This nanobody was designed against a PD(D/E)XK endonuclease domain-containing protein from Actinomycetota.

Target sequence: MKLPPPSESSHPVDVGLRTEAHITGELVRRGYTVLLPFGVNQRYDLVLDDGGRFVRVQCKTGRLRHGVVLFSGISVRCNTREILTRGYEGEVELFLISCPDNDRIYAVPIEEVTGGCGSLRVAPTRNGQRRRVRWARDYELPG

Starting nanobody sequence: EVQLVESGGGLVQAGGSLRLSCVASGIDIEDDILAWYRQPPGNERDWVATIYDDWTIYADSVKGRFTVSRDNAKNTLYLQMNSLEPEDTATYYCWDKDYDIWGQGTLVTVSS

The two are predicted to dock like this:
Amino acid sequence: MKLPPPSESSHPVDVGLRTEAHITGELVRRGYTVLLPFGVNQRYDLVLDDGGRFVRVQCKTGRLRHGVVLFSGISVRCNTREILTRGYEGEVELFLISCPDNDRIYAVPIEEVTGGCGSLRVAPTRNGQRRRVRWARDYELPG
Amino acid sequence: EVQLVESGGGLVQAGGSLRLSCVASGIDIEDDILAWYRQPPGNERDWVATIYDDWTIYADSVKGRFTVSRDNAKNTLYLQMNSLEPEDTATYYCWDKDYDIWGQGTLVTVSS
């Protein structure tokens, strides 16, 4: 028996599900203990237990565009009342970003994400500006 | 000297449209991450939209009504604001994330 062809949905919920599944699987493969919230409407997707602390994580899909990995720093998971552009301060400590375009996962502390999005540079700027550059290689998962 | 100068603000009735401009000097904005923020009277500065190259992201409150764009030849960032609501009343600022610099702002007032 053959599996049917996979769905090609690009709906945000389906993309988000794939991102969470990919990150969760990679964390477990690397030996992290992952705790998943039970229920809905949580501001974080998972919790990392590193043996000494619990870290609340929001998973994000990053896209590589002209030398920069970009991801949203705003919530797209809301009940029907709360689809507002709220930050994650006090509710999440860490973004884990899966970038399908280069097959990398990045870990970015929430306090480093401003302007509604996170940005990690892979290639030098064309105009030579280097101020406040966050290089993607510095944020890859350990190992 | 790097400067950002906003223009295009004014008084408009609800349901109306305005186009804001932010002209940059002293740098070439082509490779920069640029954003619009707004500060409603008596409130904190809120993020509105961000653009890098042709990639854009919007705050939920403006999505579908506002469009951020850029013209690299004119070294200018734009914000097209349609279907304006009184809650959109604010001073609008442009921000260059790579330089961490702000313009002086342009006031938009939306009347009922």

The structures and binding effects described here all came from calculation; none was measured in the lab. Residues are numbered sequentially along each chain.

## Trial 1: isoleucine 27 to asparagine, tyrosine 99 to leucine

This double variant was predicted to bind better than the starting design, so both mutations were carried forward. Position 27 lies in CDR1, where the binder's Ile27 had no steady contact with the target; Asn27 came only loosely near the target's Asn127 and Gln129. Position 99 lies in CDR3. Tyr99 had packed against the target's Gln129 and made a backbone hydrogen bond to its Arg131. Leu99 kept the packing but lost that hydrogen bond. The gain therefore isn't obvious from the contacts. One possible contribution is that polar asparagine suits an exposed edge near polar target residues better than greasy isoleucine does, but this trial cannot separate the two mutations.

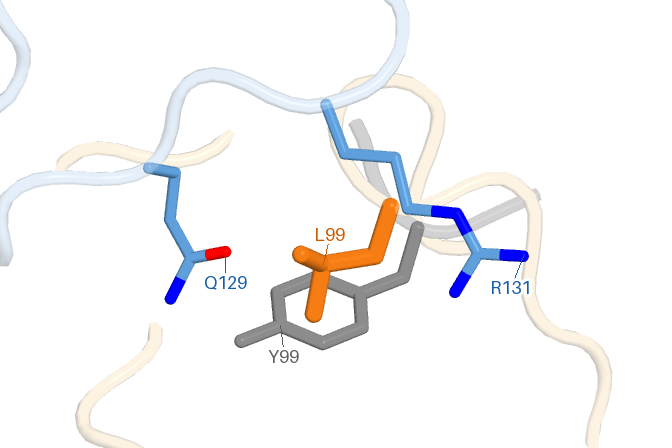
Tyrosine 99 to leucine in the binder, with the old side chain in gray, the new one in orange, and the target's Gln129 and Arg131 in blue. Throughout, dashed lines are the polar contacts of just the one model drawn; the description keeps to bonds found in a majority of the models.

## Trial 2: lysine 97 to aspartate, leucine 99 to tyrosine

Together, these CDR3 mutations were expected to hurt binding, and the parent sequence was kept. In the parent, the side chain of the binder's Lys97 hydrogen-bonded to the backbone of the target's Thr114 and Cys117. Asp97 lost both bonds, though it gained a hydrogen bond to the target's Ser119 and a salt bridge with its Arg134. Tyr99 still packed on Gln129, much as Leu99 had. Nearby, the binder's Trp47 lost its side-chain hydrogen bond to the backbone of Gly115. The likeliest reading is that reversing the charge at 97 gave up more than the new salt bridge returned, although the change at 99 may have contributed.

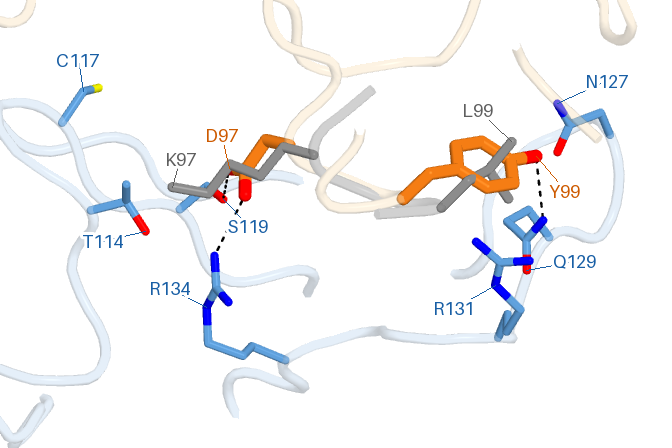
Lysine 97 to aspartate and leucine 99 to tyrosine in the binder, with the target's Thr114, Cys117, Ser119, Asn127, Gln129, Arg131 and Arg134.

## Trial 3: leucine 99 to phenylalanine

This single mutation was disfavored by the calculation, so Leu99 stayed. That is puzzling from the contacts alone. Leu99 had packed on the target's Gln129, whereas Phe99 packed on both Asn127 and Gln129 and regained a backbone hydrogen bond to Arg131. The binder's Lys97 also picked up a hydrogen bond to Thr114. More contacts did not mean a better prediction here, and nothing in the modelled interface explains why.

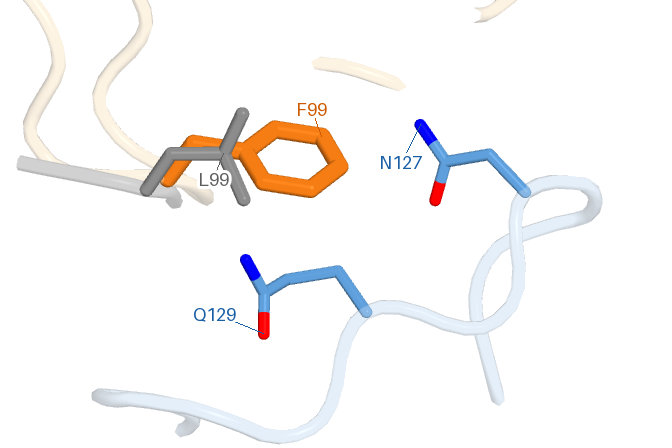
Leucine 99 to phenylalanine in the binder, beside the target's Asn127 and Gln129.

## Trial 4: tryptophan 55 to leucine, isoleucine 57 to glutamine

The pair was predicted to be severely harmful, and neither mutation was kept. Both positions are in CDR2. In the parent, the binder's Trp55 lay across the target's Arg65, Leu70 and Cys117, while Ile57 packed on Ser72 and Ile74. The variant's placement on the target could not be modelled reliably, so its new contacts can't be read. A smaller side chain at 55 and a polar one at 57 would both be expected to weaken packing against this partly greasy surface, but the trial does not show how much each mattered.

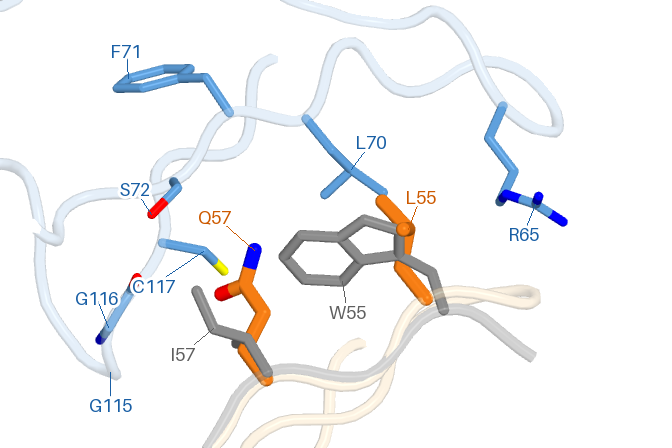
Tryptophan 55 to leucine and isoleucine 57 to glutamine, with the variant laid onto the earlier design's pose near the target's Arg65, Leu70, Phe71, Ser72, Gly115, Gly116 and Cys117.

## Trial 5: threonine 50 to leucine

At this CDR2 position, leucine was predicted to bind far worse, and the parent sequence was unchanged. The side chain of the binder's Thr50 had hydrogen-bonded to the backbone of the target's Gly115, in a loop. Leucine is similar in scale but has no polar group with which to replace that bond, which probably accounts for at least part of the loss. No dependable pose emerged for the variant, so any further disruption remains unseen.

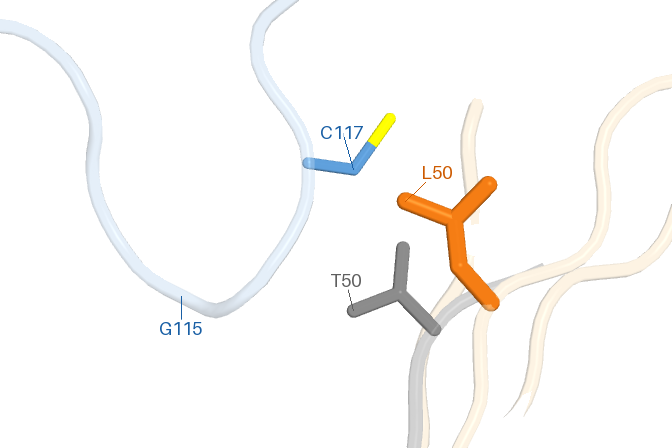
Threonine 50 to leucine in the binder, near the target's Gly115 and Cys117.

## Trial 6: aspartate 28 to threonine

This CDR1 mutation was predicted to be harmless: binding came out about the same, and the parent sequence was retained. The binder's Asp28 had touched the target through its backbone, with a hydrogen bond to Asn127. Thr28 made the same bond. Because the backbone is common to both residues, it is reasonable to infer that the aspartate side chain was contributing little.

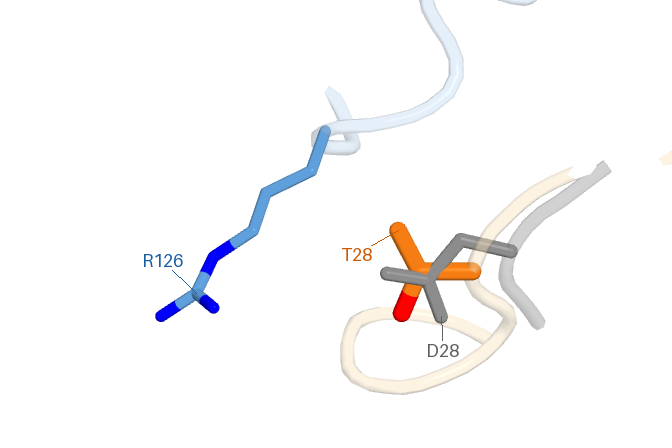
Aspartate 28 to threonine in the binder, with the target's Arg126.

## Trial 7: isoleucine 33 to leucine, tyrosine 52 to tryptophan

The calculation strongly disfavored this combination, and it was dropped. The binder's Ile33, in CDR1, had only slight contact with the target's Val68, Ser119 and Arg121. Tyr52, in CDR2, was much busier: it packed on Arg65, His66, Val68 and Leu70, and its side chain hydrogen-bonded to the backbone of His66. Tryptophan is aromatic too, but it is bulkier and lacks tyrosine's hydroxyl, so a poorer fit at 52 is plausible. With both residues changed and no trustworthy pose, the blame can't be assigned.

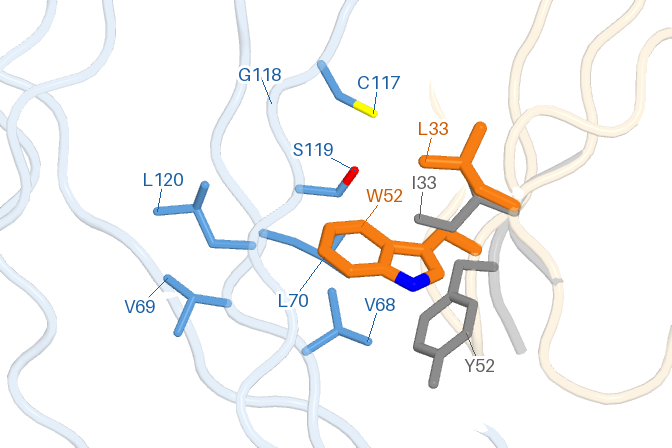
Isoleucine 33 to leucine and tyrosine 52 to tryptophan, with the variant laid onto the earlier design's pose near the target's Val68, Val69, Leu70, Cys117, Gly118, Ser119 and Leu120.

## Trial 8: tyrosine 52 to lysine

Tested alone, lysine at 52 was predicted to bind worse, and Tyr52 was kept. Lys52 still packed on the target's Leu70, but lost the packing on Arg65, His66 and Val68 as well as the hydrogen bond to the backbone of His66. It also placed a positive charge close to the target's Arg121. Elsewhere, the binder's Asp54 lost its salt bridge with Arg65. Swapping an aromatic ring for a positive charge on an arginine-rich surface is the probable problem.

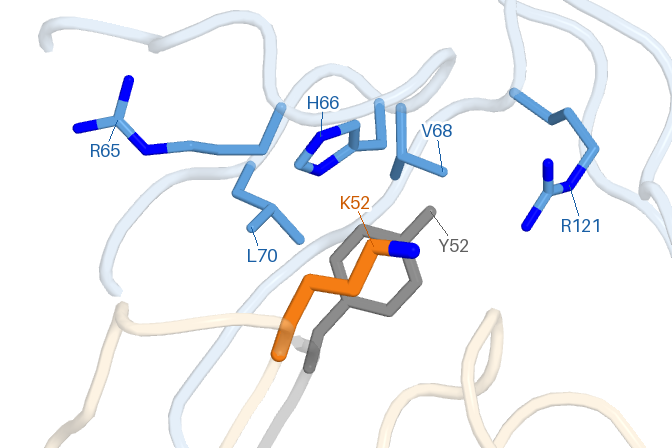
Tyrosine 52 to lysine in the binder, near the target's Arg65, His66, Val68, Leu70 and Arg121.

## Trial 9: glutamate 30 to aspartate

Little changed in the prediction for this CDR1 variant, and the parent sequence stayed in place. The binder's Glu30 had packed on the target's Arg126 and formed a salt bridge with it. Asp30, which has the same charge on a shorter side chain, made no steady contact. The modelled loss had no visible cost, which suggests that this salt bridge was not critical in the parent.

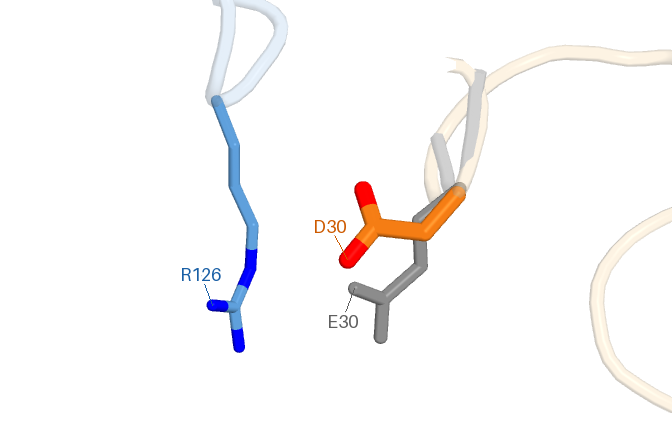
Glutamate 30 to aspartate in the binder, with the target's Arg126.

## Trial 10: aspartate 54 to proline

Proline at this CDR2 position was predicted to bind far worse, so Asp54 remained. The binder's Asp54 had formed a salt bridge with the target's Arg65. Proline carries no charge and cannot replace it, a likely part of the damage. Proline also restricts the backbone, but the variant had no reliable pose to show whether the loop moved.

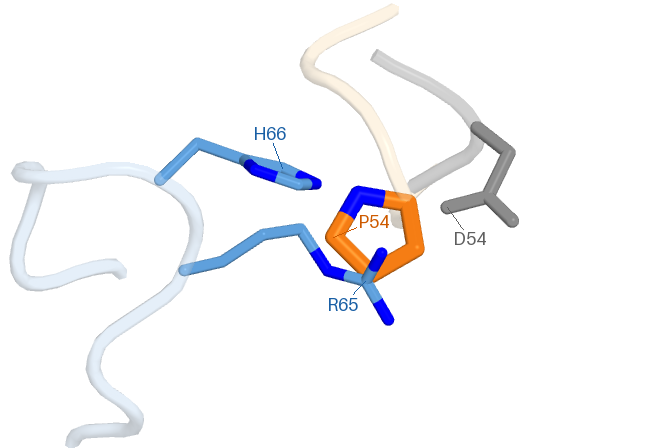
Aspartate 54 to proline, with the variant laid onto the earlier design's pose near the target's Arg65 and His66.

## Trial 11: tryptophan 55 to alanine

Cutting Trp55 back to alanine was expected to hurt binding badly, and the mutation was rejected. This time position 55 was tested alone. The binder's tryptophan had packed on the target's Arg65, Leu70 and Cys117; alanine is far too small to cover the same surface. Although the variant's own pose was unreliable, the result points to the large aromatic side chain as a major support of the predicted interface.

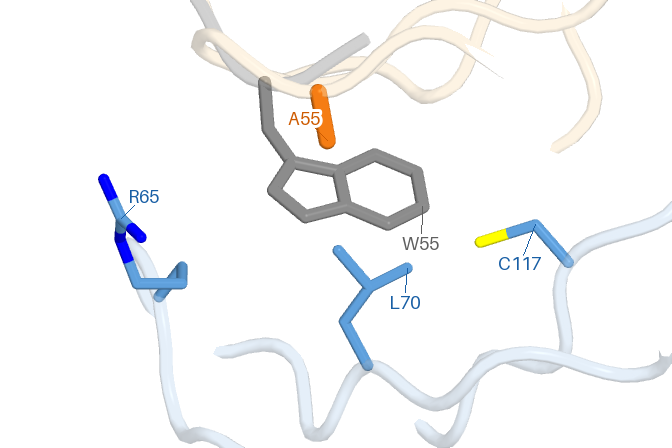
Tryptophan 55 to alanine in the binder, near the target's Arg65, Leu70 and Cys117.

## Trial 12: aspartate 28 to tyrosine, aspartate 31 to leucine

Here the calculation favored the variant, and both CDR1 mutations entered the parent sequence. The binder's Asp28 had offered only a backbone hydrogen bond to the target's Asn127; Tyr28 packed on that residue instead. Asp31 had looked valuable, with salt bridges to Arg121 and Arg126, yet Leu31 kept just a backbone hydrogen bond to Arg126. The neighboring Asp32 took up some of the lost role, gaining a salt bridge with Arg121 and a side-chain hydrogen bond to the backbone of Arg126. That handover may explain why losing Asp31 was tolerated. Which mutation brought the benefit remains open.

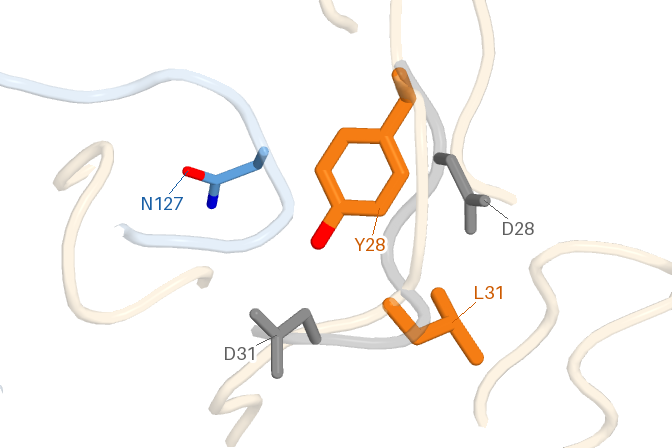
Aspartate 28 to tyrosine and aspartate 31 to leucine, with the old binder laid onto the new pose near the target's Asn127.

## Trial 13: asparagine 27 to isoleucine

Restoring isoleucine at 27 was predicted to be harmful, so Asn27 stayed. The binder's Asn27 had no steady target contact, whereas Ile27 packed on the target's Asn127. Against that gain, Asp32 lost its salt bridge with Arg121 and its hydrogen bond to the backbone of Arg126, keeping a hydrogen bond to Asn127. A greasy side chain against a polar residue was probably poor compensation. In this parent, at least, asparagine was the better choice.

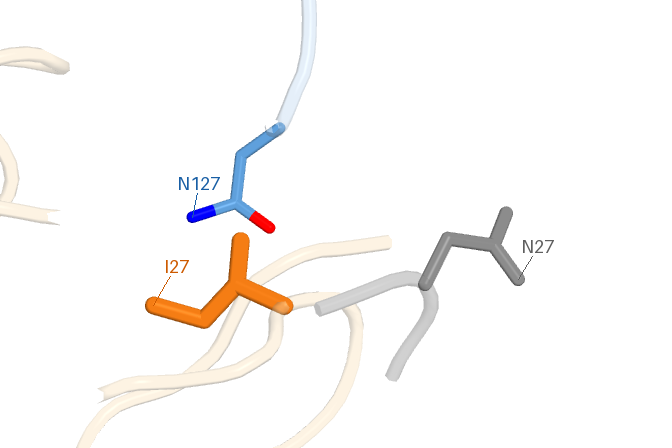
Asparagine 27 to isoleucine, with the old binder laid onto the new pose near the target's Asn127.

## Trial 14: leucine 99 to phenylalanine

The mutation from trial 3, now made beside Tyr28 and Leu31, was predicted to be helpful and was carried forward. Both Leu99 and Phe99 packed on the target's Asn127 and Gln129, so contacts at this position don't explain the gain. In CDR1, the binder's Ile29 gained packing on Gly128 and a backbone-to-backbone hydrogen bond with Asn127. Glu30 exchanged its salt bridge with Arg126 for a backbone-to-backbone hydrogen bond. The opposite outcomes suggest that the value of phenylalanine depends on the surrounding sequence.

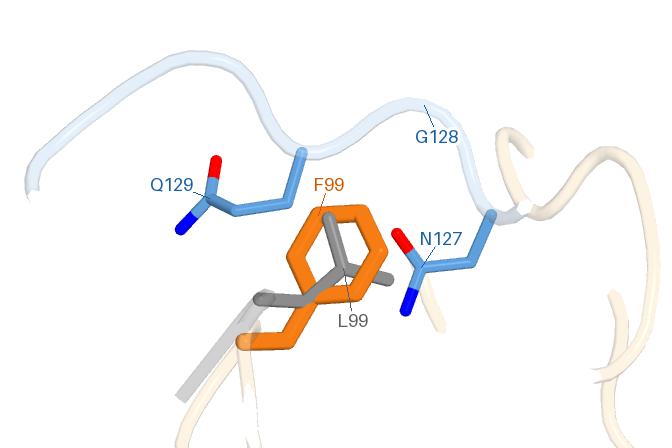
Leucine 99 to phenylalanine in the binder, near the target's Asn127, Gly128 and Gln129.

## Trial 15: isoleucine 29 to phenylalanine

This CDR1 variant was predicted to bind far worse, and Ile29 was retained. The binder's Ile29 had packed on the target's Asn127 and Gly128 and shared a backbone-to-backbone hydrogen bond with Asn127. Phe29 made no steady contact. Asp32 also lost its salt bridge with Arg121, although Glu30 regained one with Arg126. The larger ring was probably a poor fit for the space isoleucine had occupied.

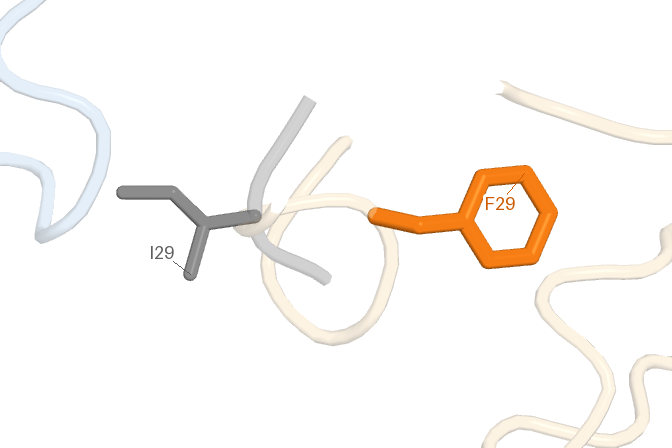
Isoleucine 29 to phenylalanine, with the old binder laid onto the new pose and no target residue close enough to be drawn.

## Trial 16: lysine 97 to arginine

Arginine at this CDR3 position was strongly disfavored by the calculation, leaving Lys97 in place. The binder's lysine had hydrogen-bonded to the backbone of the target's Thr114 and Cys117 while packing on Ser119. Arginine keeps the positive charge but is larger, so size may be the difficulty. The variant's pose was too uncertain to confirm that.

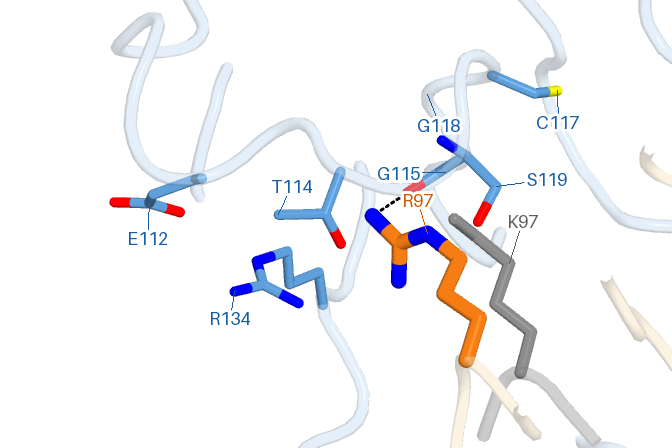
Lysine 97 to arginine in the binder, near the target's Glu112, Thr114, Gly115, Cys117, Gly118, Ser119 and Arg134.

## The final design

The best design overall was the variant from trial 14, predicted to bind far better than the starting nanobody. It differs by four mutations: isoleucine 27 to asparagine, aspartate 28 to tyrosine, aspartate 31 to leucine and tyrosine 99 to phenylalanine.

Final nanobody sequence: EVQLVESGGGLVQAGGSLRLSCVASGNYIELDILAWYRQPPGNERDWVATIYDDWTIYADSVKGRFTVSRDNAKNTLYLQMNSLEPEDTATYYCWDKDFDIWGQGTLVTVSS

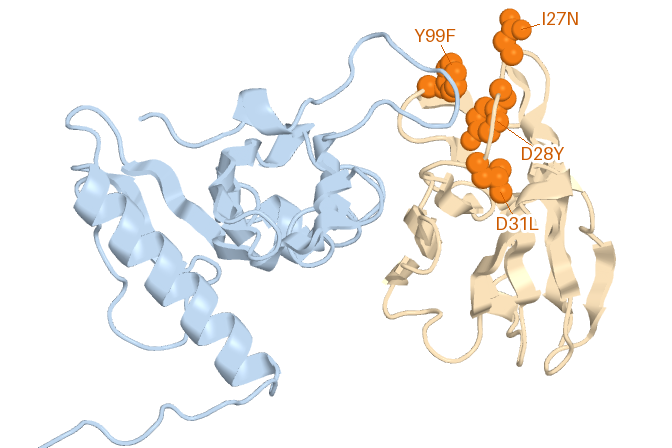
The whole final complex, with the target in pale blue, the binder in pale orange, and the side chains that differ from the start as orange spheres.

## What this target wants from a binder

The predictions favor a CDR2 that stays largely as it began. Position 55 needs a broad aromatic side chain over the target's Arg65, Leu70 and Cys117. Position 52 favors tyrosine over lysine; tryptophan there is doubtful, having been tested only alongside another change. Threonine at 50 suits the backbone of Gly115, and aspartate at 54 suits Arg65. Isoleucine at 57 packs well in the model, but its importance was never isolated.

In CDR3, lysine at 97 appears closely matched to the loop and strand around Thr114 and Cys117. Arginine failed alone in the predictions, and aspartate fared worse in a pair. Phenylalanine at 99 is favored only in the later CDR1 setting.

CDR1 faces the target's Arg121, Arg126 and Asn127. Isoleucine at 29 and asparagine at 27 are favored, while tyrosine at 28 and leucine at 31 helped as a pair. Acidic residues suit the arginines, but not every one is needed: shortening Glu30 was harmless, and Asp31 could be replaced when Asp28 changed too. Above all, avoid trimming Trp55, removing the polar group at 50 or the charge at 54, and adding positive charge at 52.